Nanobody recognition of an exposed loop on a BRCT domain

An exposed loop poses a mixed chemical problem for a binder. Its backbone and polar side chains need partners to replace the water they lose, while its nonpolar groups lie close beside them. The site considered here, on the BRCT domain of DNA ligase from Nitrosomonas europaea, comprised such a loop and parts of the neighbouring helices. All structures were computed, and every statement about binding rests on a prediction for the interface rather than a measurement.

Target sequence: RTNLAVPGKTFVLTGTLPTMTRDQAKNRIEQQGGKVTGSVSSATSYVVAGSDPGSKYARAIELGIPVLDEDQLLSLLRDTSSSE

Starting nanobody: EVQLVESGGGLVQPGGSLRLSCAASGRISSGNSMAWYRQAPGKGRELVAGIDGFGRTNYADSVKGRFTISRDNAKNTLYLQMNSLRPEDTAVYYCAASRRYFALEFLRDLKVFAYWGQGTLVTVSS

Predicted complex (target, then binder):
Amino acid sequence: RTNLAVPGKTFVLTGTLPTMTRDQAKNRIEQQGGKVTGSVSSATSYVVAGSDPGSKYARAIELGIPVLDEDQLLSLLRDTSSSE
Amino acid sequence: EVQLVESGGGLVQPGGSLRLSCAASGRISSGNSMAWYRQAPGKGRELVAGIDGFGRTNYADSVKGRFTISRDNAKNTLYLQMNSLRPEDTAVYYCAASRRYFALEFLRDLKVFAYWGQGTLVTVSS
Repeated sequence: RTNLAVPGKTFVLTGTLPTMTRDQAKNRIEQQGGKVTGSVSSATSYVVAGSDPGSKYARAIELGIPVLDEDQLLSLLRDTSSSE
Repeated sequence: EVQLVESGGGLVQPGGSLRLSCAASGRISSGNSMAWYRQAPGKGRELVAGIDGFGRTNYADSVKGRFTISRDNAKNTLYLQMNSLRPEDTAVYYCAASRRYFALEFLRDLKVFAYWGQGTLVTVSS
């Protein structure tokens, strides 16, 4: 058994996150069983958008992919962050 | 199929109150983000209030402190409590829902919403 918050979930990061770098967000996601990819597809579980999100945000809207902000990413990862 | 049906609109005097309801059917759940939009004569649709899948809410500056958005997940119904109504609140009010979860700040983008109700008219006039 593992206490992974997001096992098998695929994320795309875009824009500038308020409190962490994309590498830090990637680490947090991967520690919880997730995978970060470079492009949005119909298989993408979540897009995490900060300020000035680019074409990846637009693609998420076109494909109907859920779009999180940093706070919600952290809430989704709560088993490791203790945020809630 | 997803349907959104608004009710509760009508004529009310300035300073009065109304409560709008939006009954959602089909595949709308607590994880979908929802909002109230309005369209006054000669203007585009604008966000009034939004609520995301975590229960976070936001409001247009013009209604902040007067309107309250809420959601009853057991009844699958979205509400808008409108207090201290003003003539400039006169508009057709629309219930909207996204197909998927969208974080609160993205609910100002009309493109996020796949499902729209027919609208209910609110007229604030003496």

Residues were numbered sequentially along each chain, without an antibody numbering scheme. In the starting design, the first lead, CDR3 ran along the target loop from G64 to D69, while CDR2 met target D69 and Q72. Each design was made from the current lead and compared with it.

The first design, binder Y101->G in CDR3, underperformed in silico. The tyrosine had formed a backbone hydrogen bond with target V67, rested against L68 and Q72, and hydrogen bonded to Q72. The variant could not be placed reliably, plausibly because glycine removed the side-chain contacts and loosened the backbone.

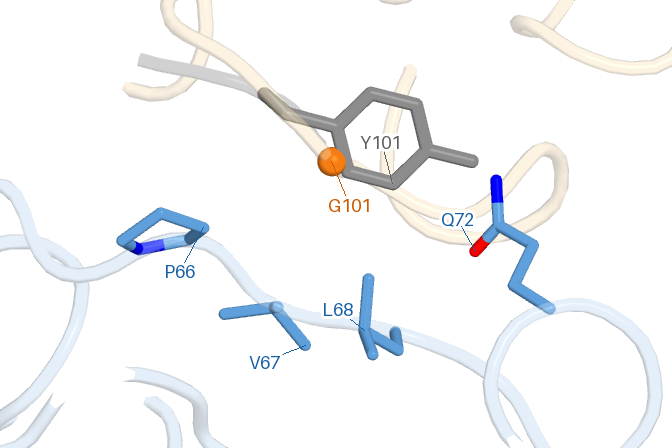
Binder Y101->G, with the old side chain gray, the new residue orange and target P66, V67, L68 and Q72 blue. The close-ups each come from a single predicted structure, whose polar contacts are dashed; the text goes by what most predictions agree on, which may be fewer bonds.

Binder F106->V was predicted to impair binding. The phenylalanine ring had covered a hydrophobic patch formed by target A49, Y57 and V67. Valine was probably too short to span it, although the model gave no dependable pose to confirm this.

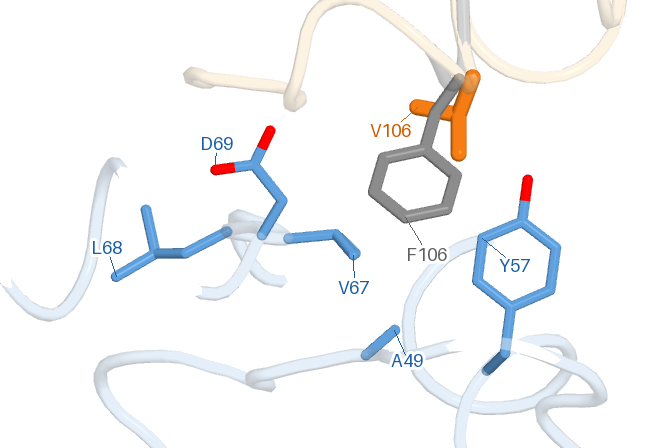
Binder F106->V, overlaid on the earlier pose, with target A49, Y57 and V67.

With binder R56->H in CDR2, predicted affinity decreased. Arginine had made a salt bridge with target D69 and lain against Q72. Histidine, shorter and mostly neutral, was unlikely to preserve that ion pair, and the variant's position on the target was uncertain.

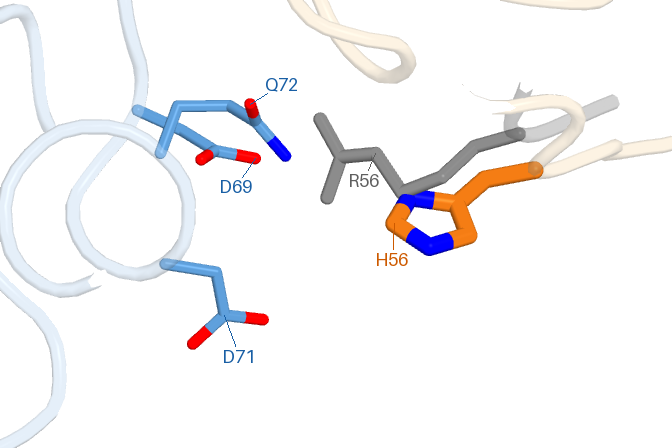
Binder R56->H beside target D69, D71 and Q72.

Binder A103->D was expected to hurt. Alanine had sat against target L68 and D69 while its backbone hydrogen bonded to that of V67. No reliable arrangement emerged for aspartate, whose carboxylate may have been crowded there and repelled by target D69.

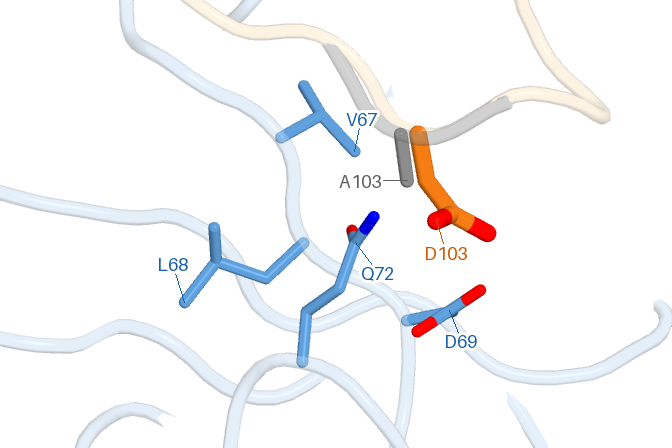
Binder A103->D, overlaid on the earlier pose, with target V67, L68 and D69.

The design combining binder R100->G and E105->T outperformed the start in silico and became the current lead. R100 had rested on target G64 and P66, whereas glycine only grazed G64. E105 had held its negative charge close to target D69, which the neutral threonine scarcely reached. Relief of that repulsion was a plausible benefit, but this comparison could not separate the edits. Elsewhere, binder R56 lost its salt bridge with target D69.

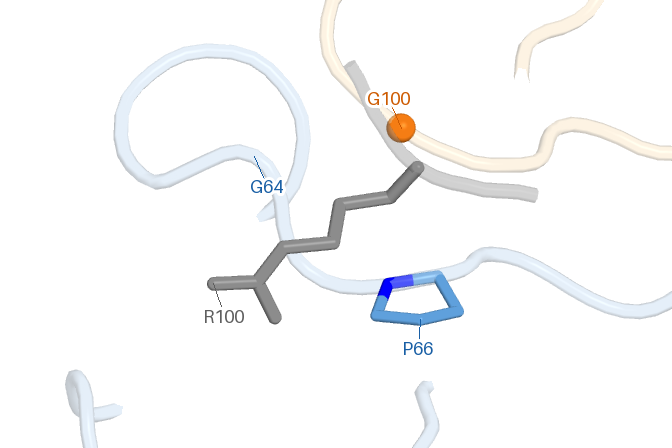
Binder R100->G beside target G64 and P66.

On this new background, binder A103->Y was far less likely to bind, by the model. Alanine had fitted against target L68 and D69, whereas the tyrosine variant found no convincing pose. A bulky ring probably could not be accommodated where the binder's backbone paired with target V67.

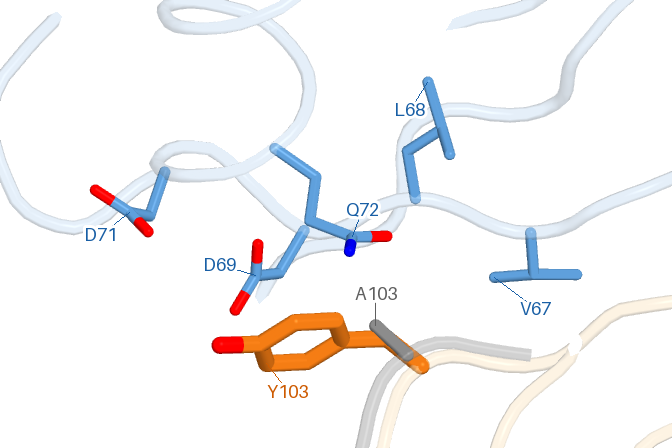
Binder A103->Y beside target V67, L68, D69 and Q72.

Binder R56->H, tried again, was now predicted to improve binding and was carried forward. In this background arginine had only leaned on target Q72, and histidine touched that residue lightly. With no salt bridge left to lose, replacing a long, charged side chain presumably cost less than before, though the contacts did not explain the gain itself.

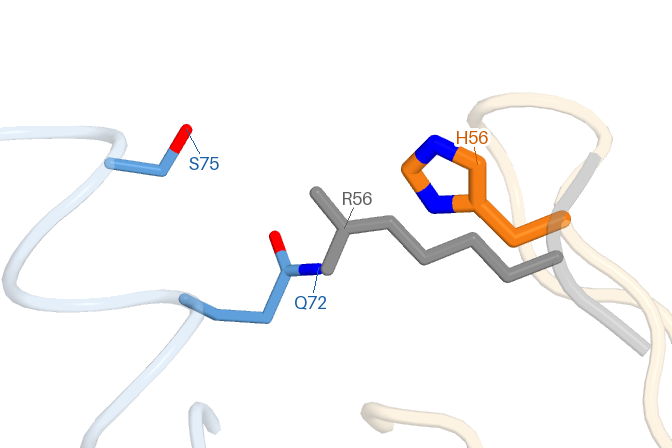
Binder R56->H beside target Q72 and S75.

Binder D52->N, also in CDR2, underperformed the current lead in silico. Aspartate had made only glancing contact with target Q72, and asparagine made no consistent contact. So small a difference at the interface left the result unexplained.

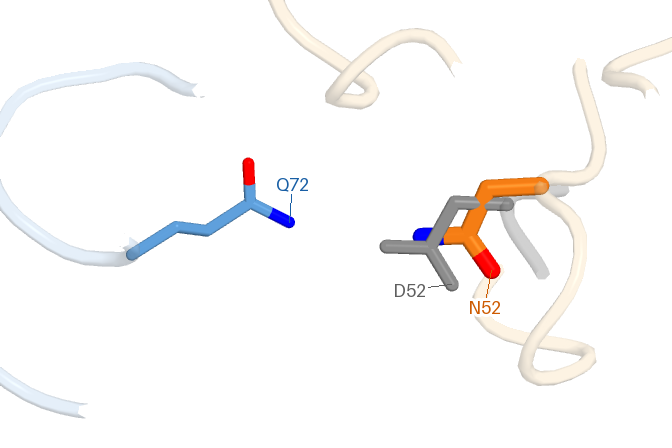
Binder D52->N beside target Q72.

Predicted affinity decreased with binder A103->G. The backbone hydrogen bond to target V67 survived, but the packing against L68 and D69 disappeared with the methyl group. Taken with the aspartate and tyrosine variants, this suggested a small space that alanine filled well.

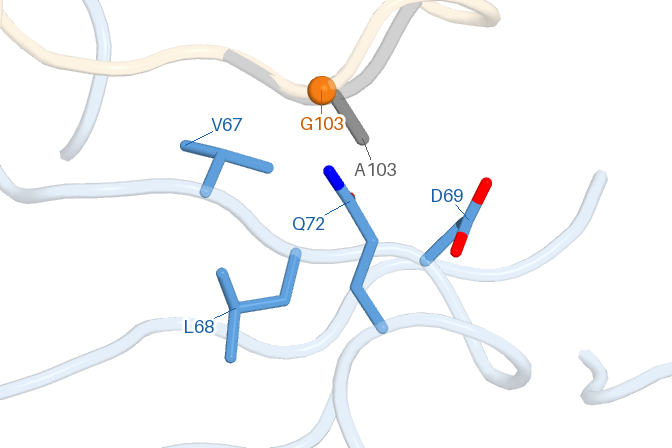
Binder A103->G beside target V67, L68 and D69.

Binder G100->R, which restored the starting residue, was expected to hurt greatly. Where glycine had skimmed target G64, arginine packed against G64 and P66 and hydrogen bonded to the G64 backbone. Its neighbour, binder R99, meanwhile lost its own contact with G64. This isolated a preference for glycine, perhaps because it allowed a CDR3 conformation worth more than the added contacts.

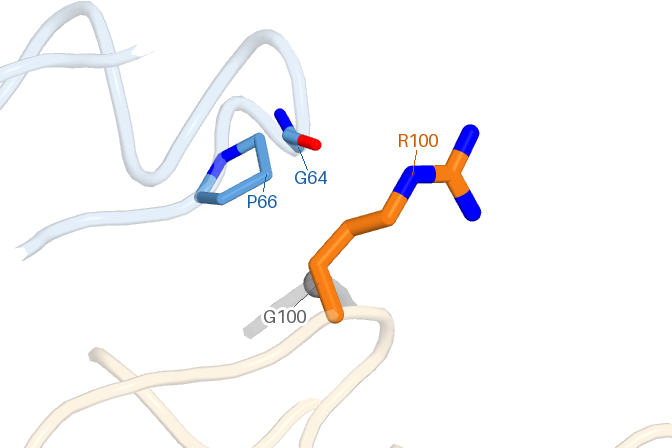
Binder G100->R beside target G64 and P66.

Binder Y101->D underperformed by a wide margin in silico. Aspartate kept the backbone bond to target V67 but lost the tyrosine's packing against P66, V67 and L68, along with its hydrogen bond to Q72. Backbone pairing alone thus appeared insufficient, and a small charged group was a poor match for this nonpolar surface.

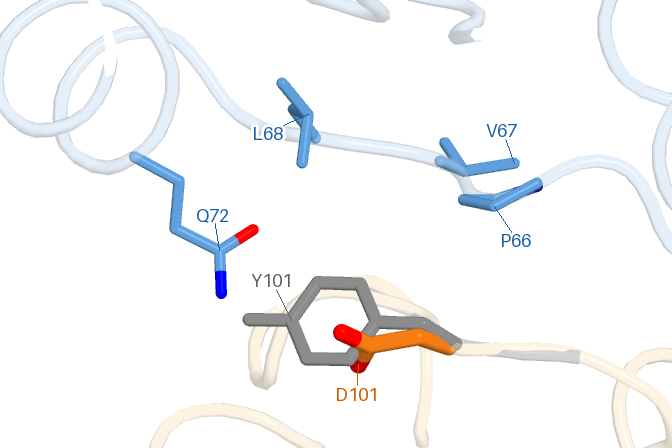
Binder Y101->D beside target P66, V67, L68 and Q72.

Binder H56->A left predicted affinity essentially unchanged, and the current lead kept histidine. The faint contact with target Q72 vanished without evident cost. The earlier gain at this position therefore probably owed more to removing arginine than to anything histidine supplied.

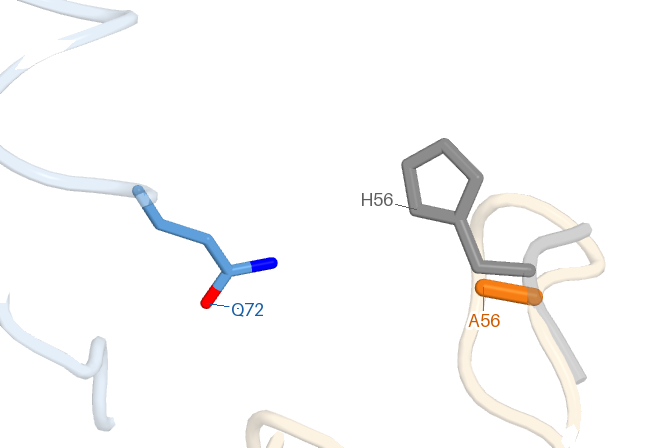
Binder H56->A beside target Q72.

Binder R99->G was predicted to impair binding severely. Arginine had lain against target G64, while glycine held no lasting contact. That loss seemed modest for so large an effect, so R99 may also have supported the shape of CDR3.

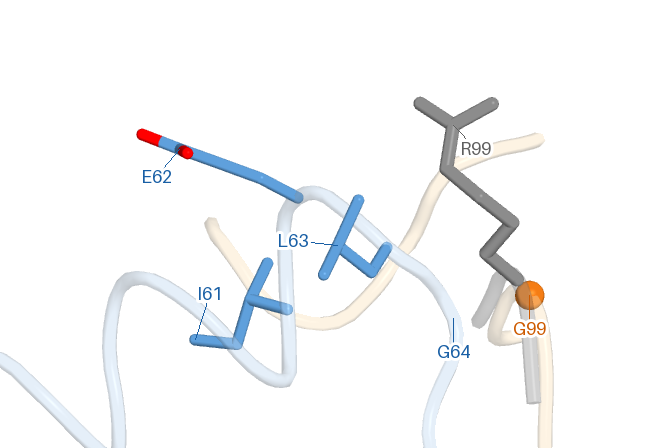
Binder R99->G beside target I61, E62, L63 and G64.

With binder F102->I, predicted affinity increased greatly, and this design became the current lead. Phenylalanine had contacted target I61 and V67, of which isoleucine retained only V67. Binder V112 now packed against I61, while binder F106 gave up a contact with target L68. The smaller, branched side chain may have let CDR3 settle more comfortably over the hydrophobic surface.

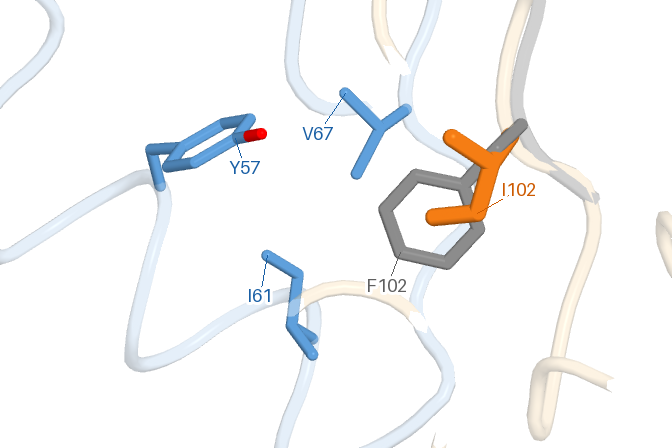
Binder F102->I beside target Y57, I61 and V67.

Together, binder G100->H and T105->K made the nanobody far less likely to bind, by the model. Histidine, like arginine before it, pressed against target G64 and P66 and hydrogen bonded to the G64 backbone. Lysine lay against target D69 without forming a salt bridge, and the hydrogen bond that T105 had by then made to D69 was lost. Binder Y101 gained packing against target V67. Either edit could have been responsible, although the result agreed with the earlier preference for glycine.

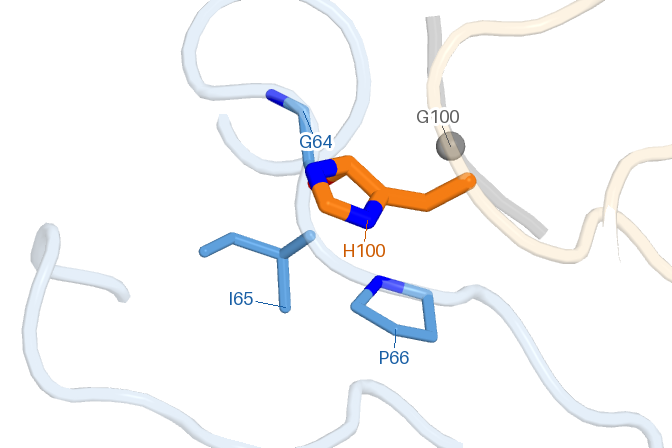
Binder G100->H beside target G64, I65 and P66.

Binder F54->Y in CDR2 performed about as well as the current lead in silico and was not retained. Phenylalanine had only brushed target Q72, and tyrosine made no persistent contact, as befitted a position at the margin of the interface.

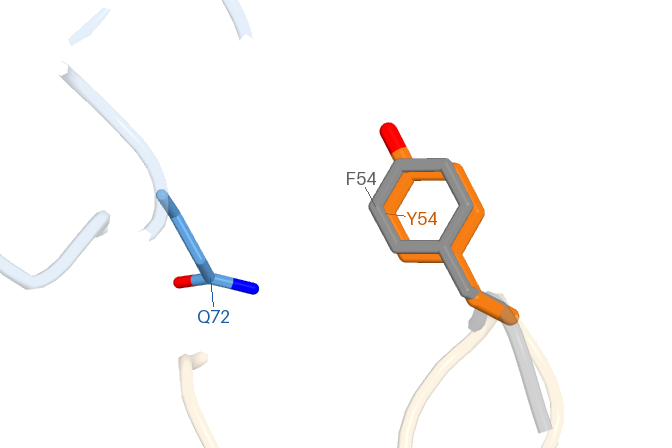
Binder F54->Y beside target Q72.

Binder F106->M sharply decreased predicted affinity. The ring had lain against target A49, Y57, V67 and D69, and without it the model could not settle on a pose. Methionine is hydrophobic but flexible, and it probably could not stand in for a broad, rigid aromatic face.

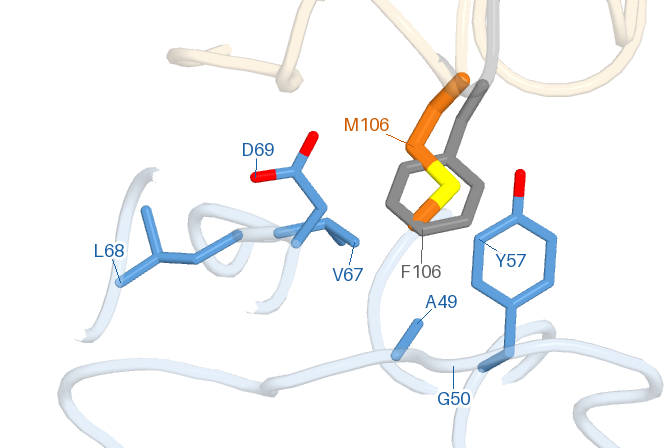
Binder F106->M beside target A49, Y57, V67 and D69.

Binder Y101->L was expected to hurt substantially. Leucine preserved the contact with target P66 and the backbone bond to V67, but lost the packing against L68 and Q72 and the hydrogen bond to Q72. Binder F54 gained contact with Q72 without making up the difference. Nonpolar bulk apparently could not replace the reach and hydroxyl group of tyrosine.

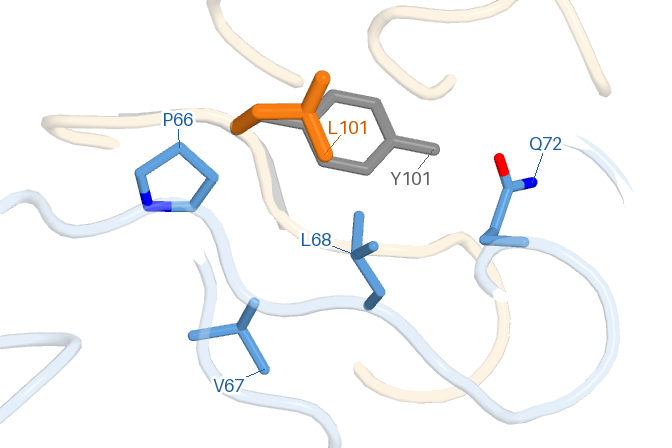
Binder Y101->L beside target P66, V67, L68 and Q72.

Binder F106->G greatly underperformed in silico. Glycine offered no side chain in place of the ring that had met target A49, Y57, V67 and D69. As with valine and methionine, no trustworthy pose resulted, suggesting that the ring anchored this part of CDR3.

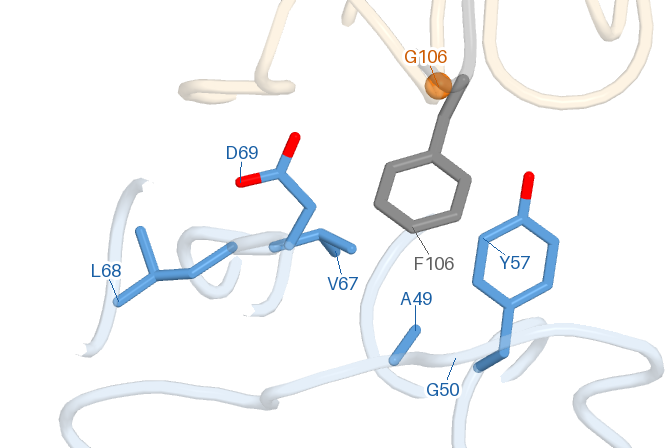
Binder F106->G, overlaid on the earlier pose, with target A49, Y57, V67 and D69.

The best design overall carried binder R56->H, R100->G, F102->I and E105->T. It far outperformed the start in silico, and its interface was predicted with confidence.

Final nanobody: EVQLVESGGGLVQPGGSLRLSCAASGRISSGNSMAWYRQAPGKGRELVAGIDGFGHTNYADSVKGRFTISRDNAKNTLYLQMNSLRPEDTAVYYCAASRGYIALTFLRDLKVFAYWGQGTLVTVSS

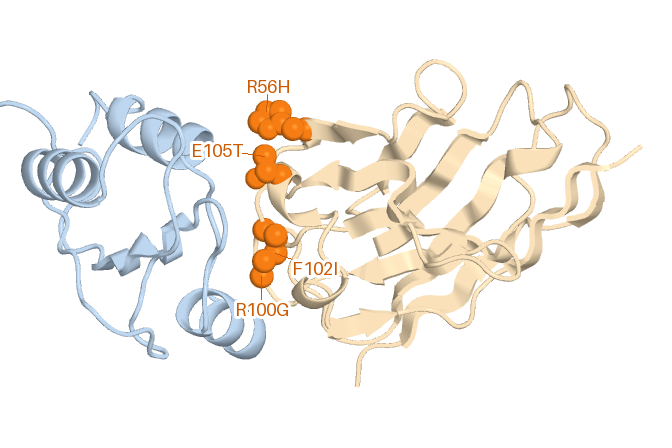
The final complex, with the target pale blue, the binder pale orange and the side chains that differ from the start as orange spheres.

The predictions favored an interface carried by CDR3, with the backbones of binder Y101 and A103 hydrogen bonded to that of target V67. Among the residues tried, binder position 101 needed tyrosine, which spanned target P66, L68 and Q72, and position 106 needed phenylalanine over target A49, Y57 and V67. Alanine suited position 103, while isoleucine was preferred at 102, with binder V112 covering target I61. Hydrogen bonds from binder T105 to target D69 and from binder D109 to target Y57 completed the modelled interface, though neither was tested alone. Arginine at binder position 99, glycine at 100 and aspartate at 52 were also favored, despite little direct contact.

The predictions disfavored replacing the aromatic residue at binder position 101 or 106, enlarging or removing the methyl group at 103, and placing a large side chain at 100, even one that added contacts. Less certainly, they argued against acidic residues beside target D69. Binder position 54 tolerated either aromatic residue tried, and at 56 arginine was favored only while it formed its salt bridge with the target.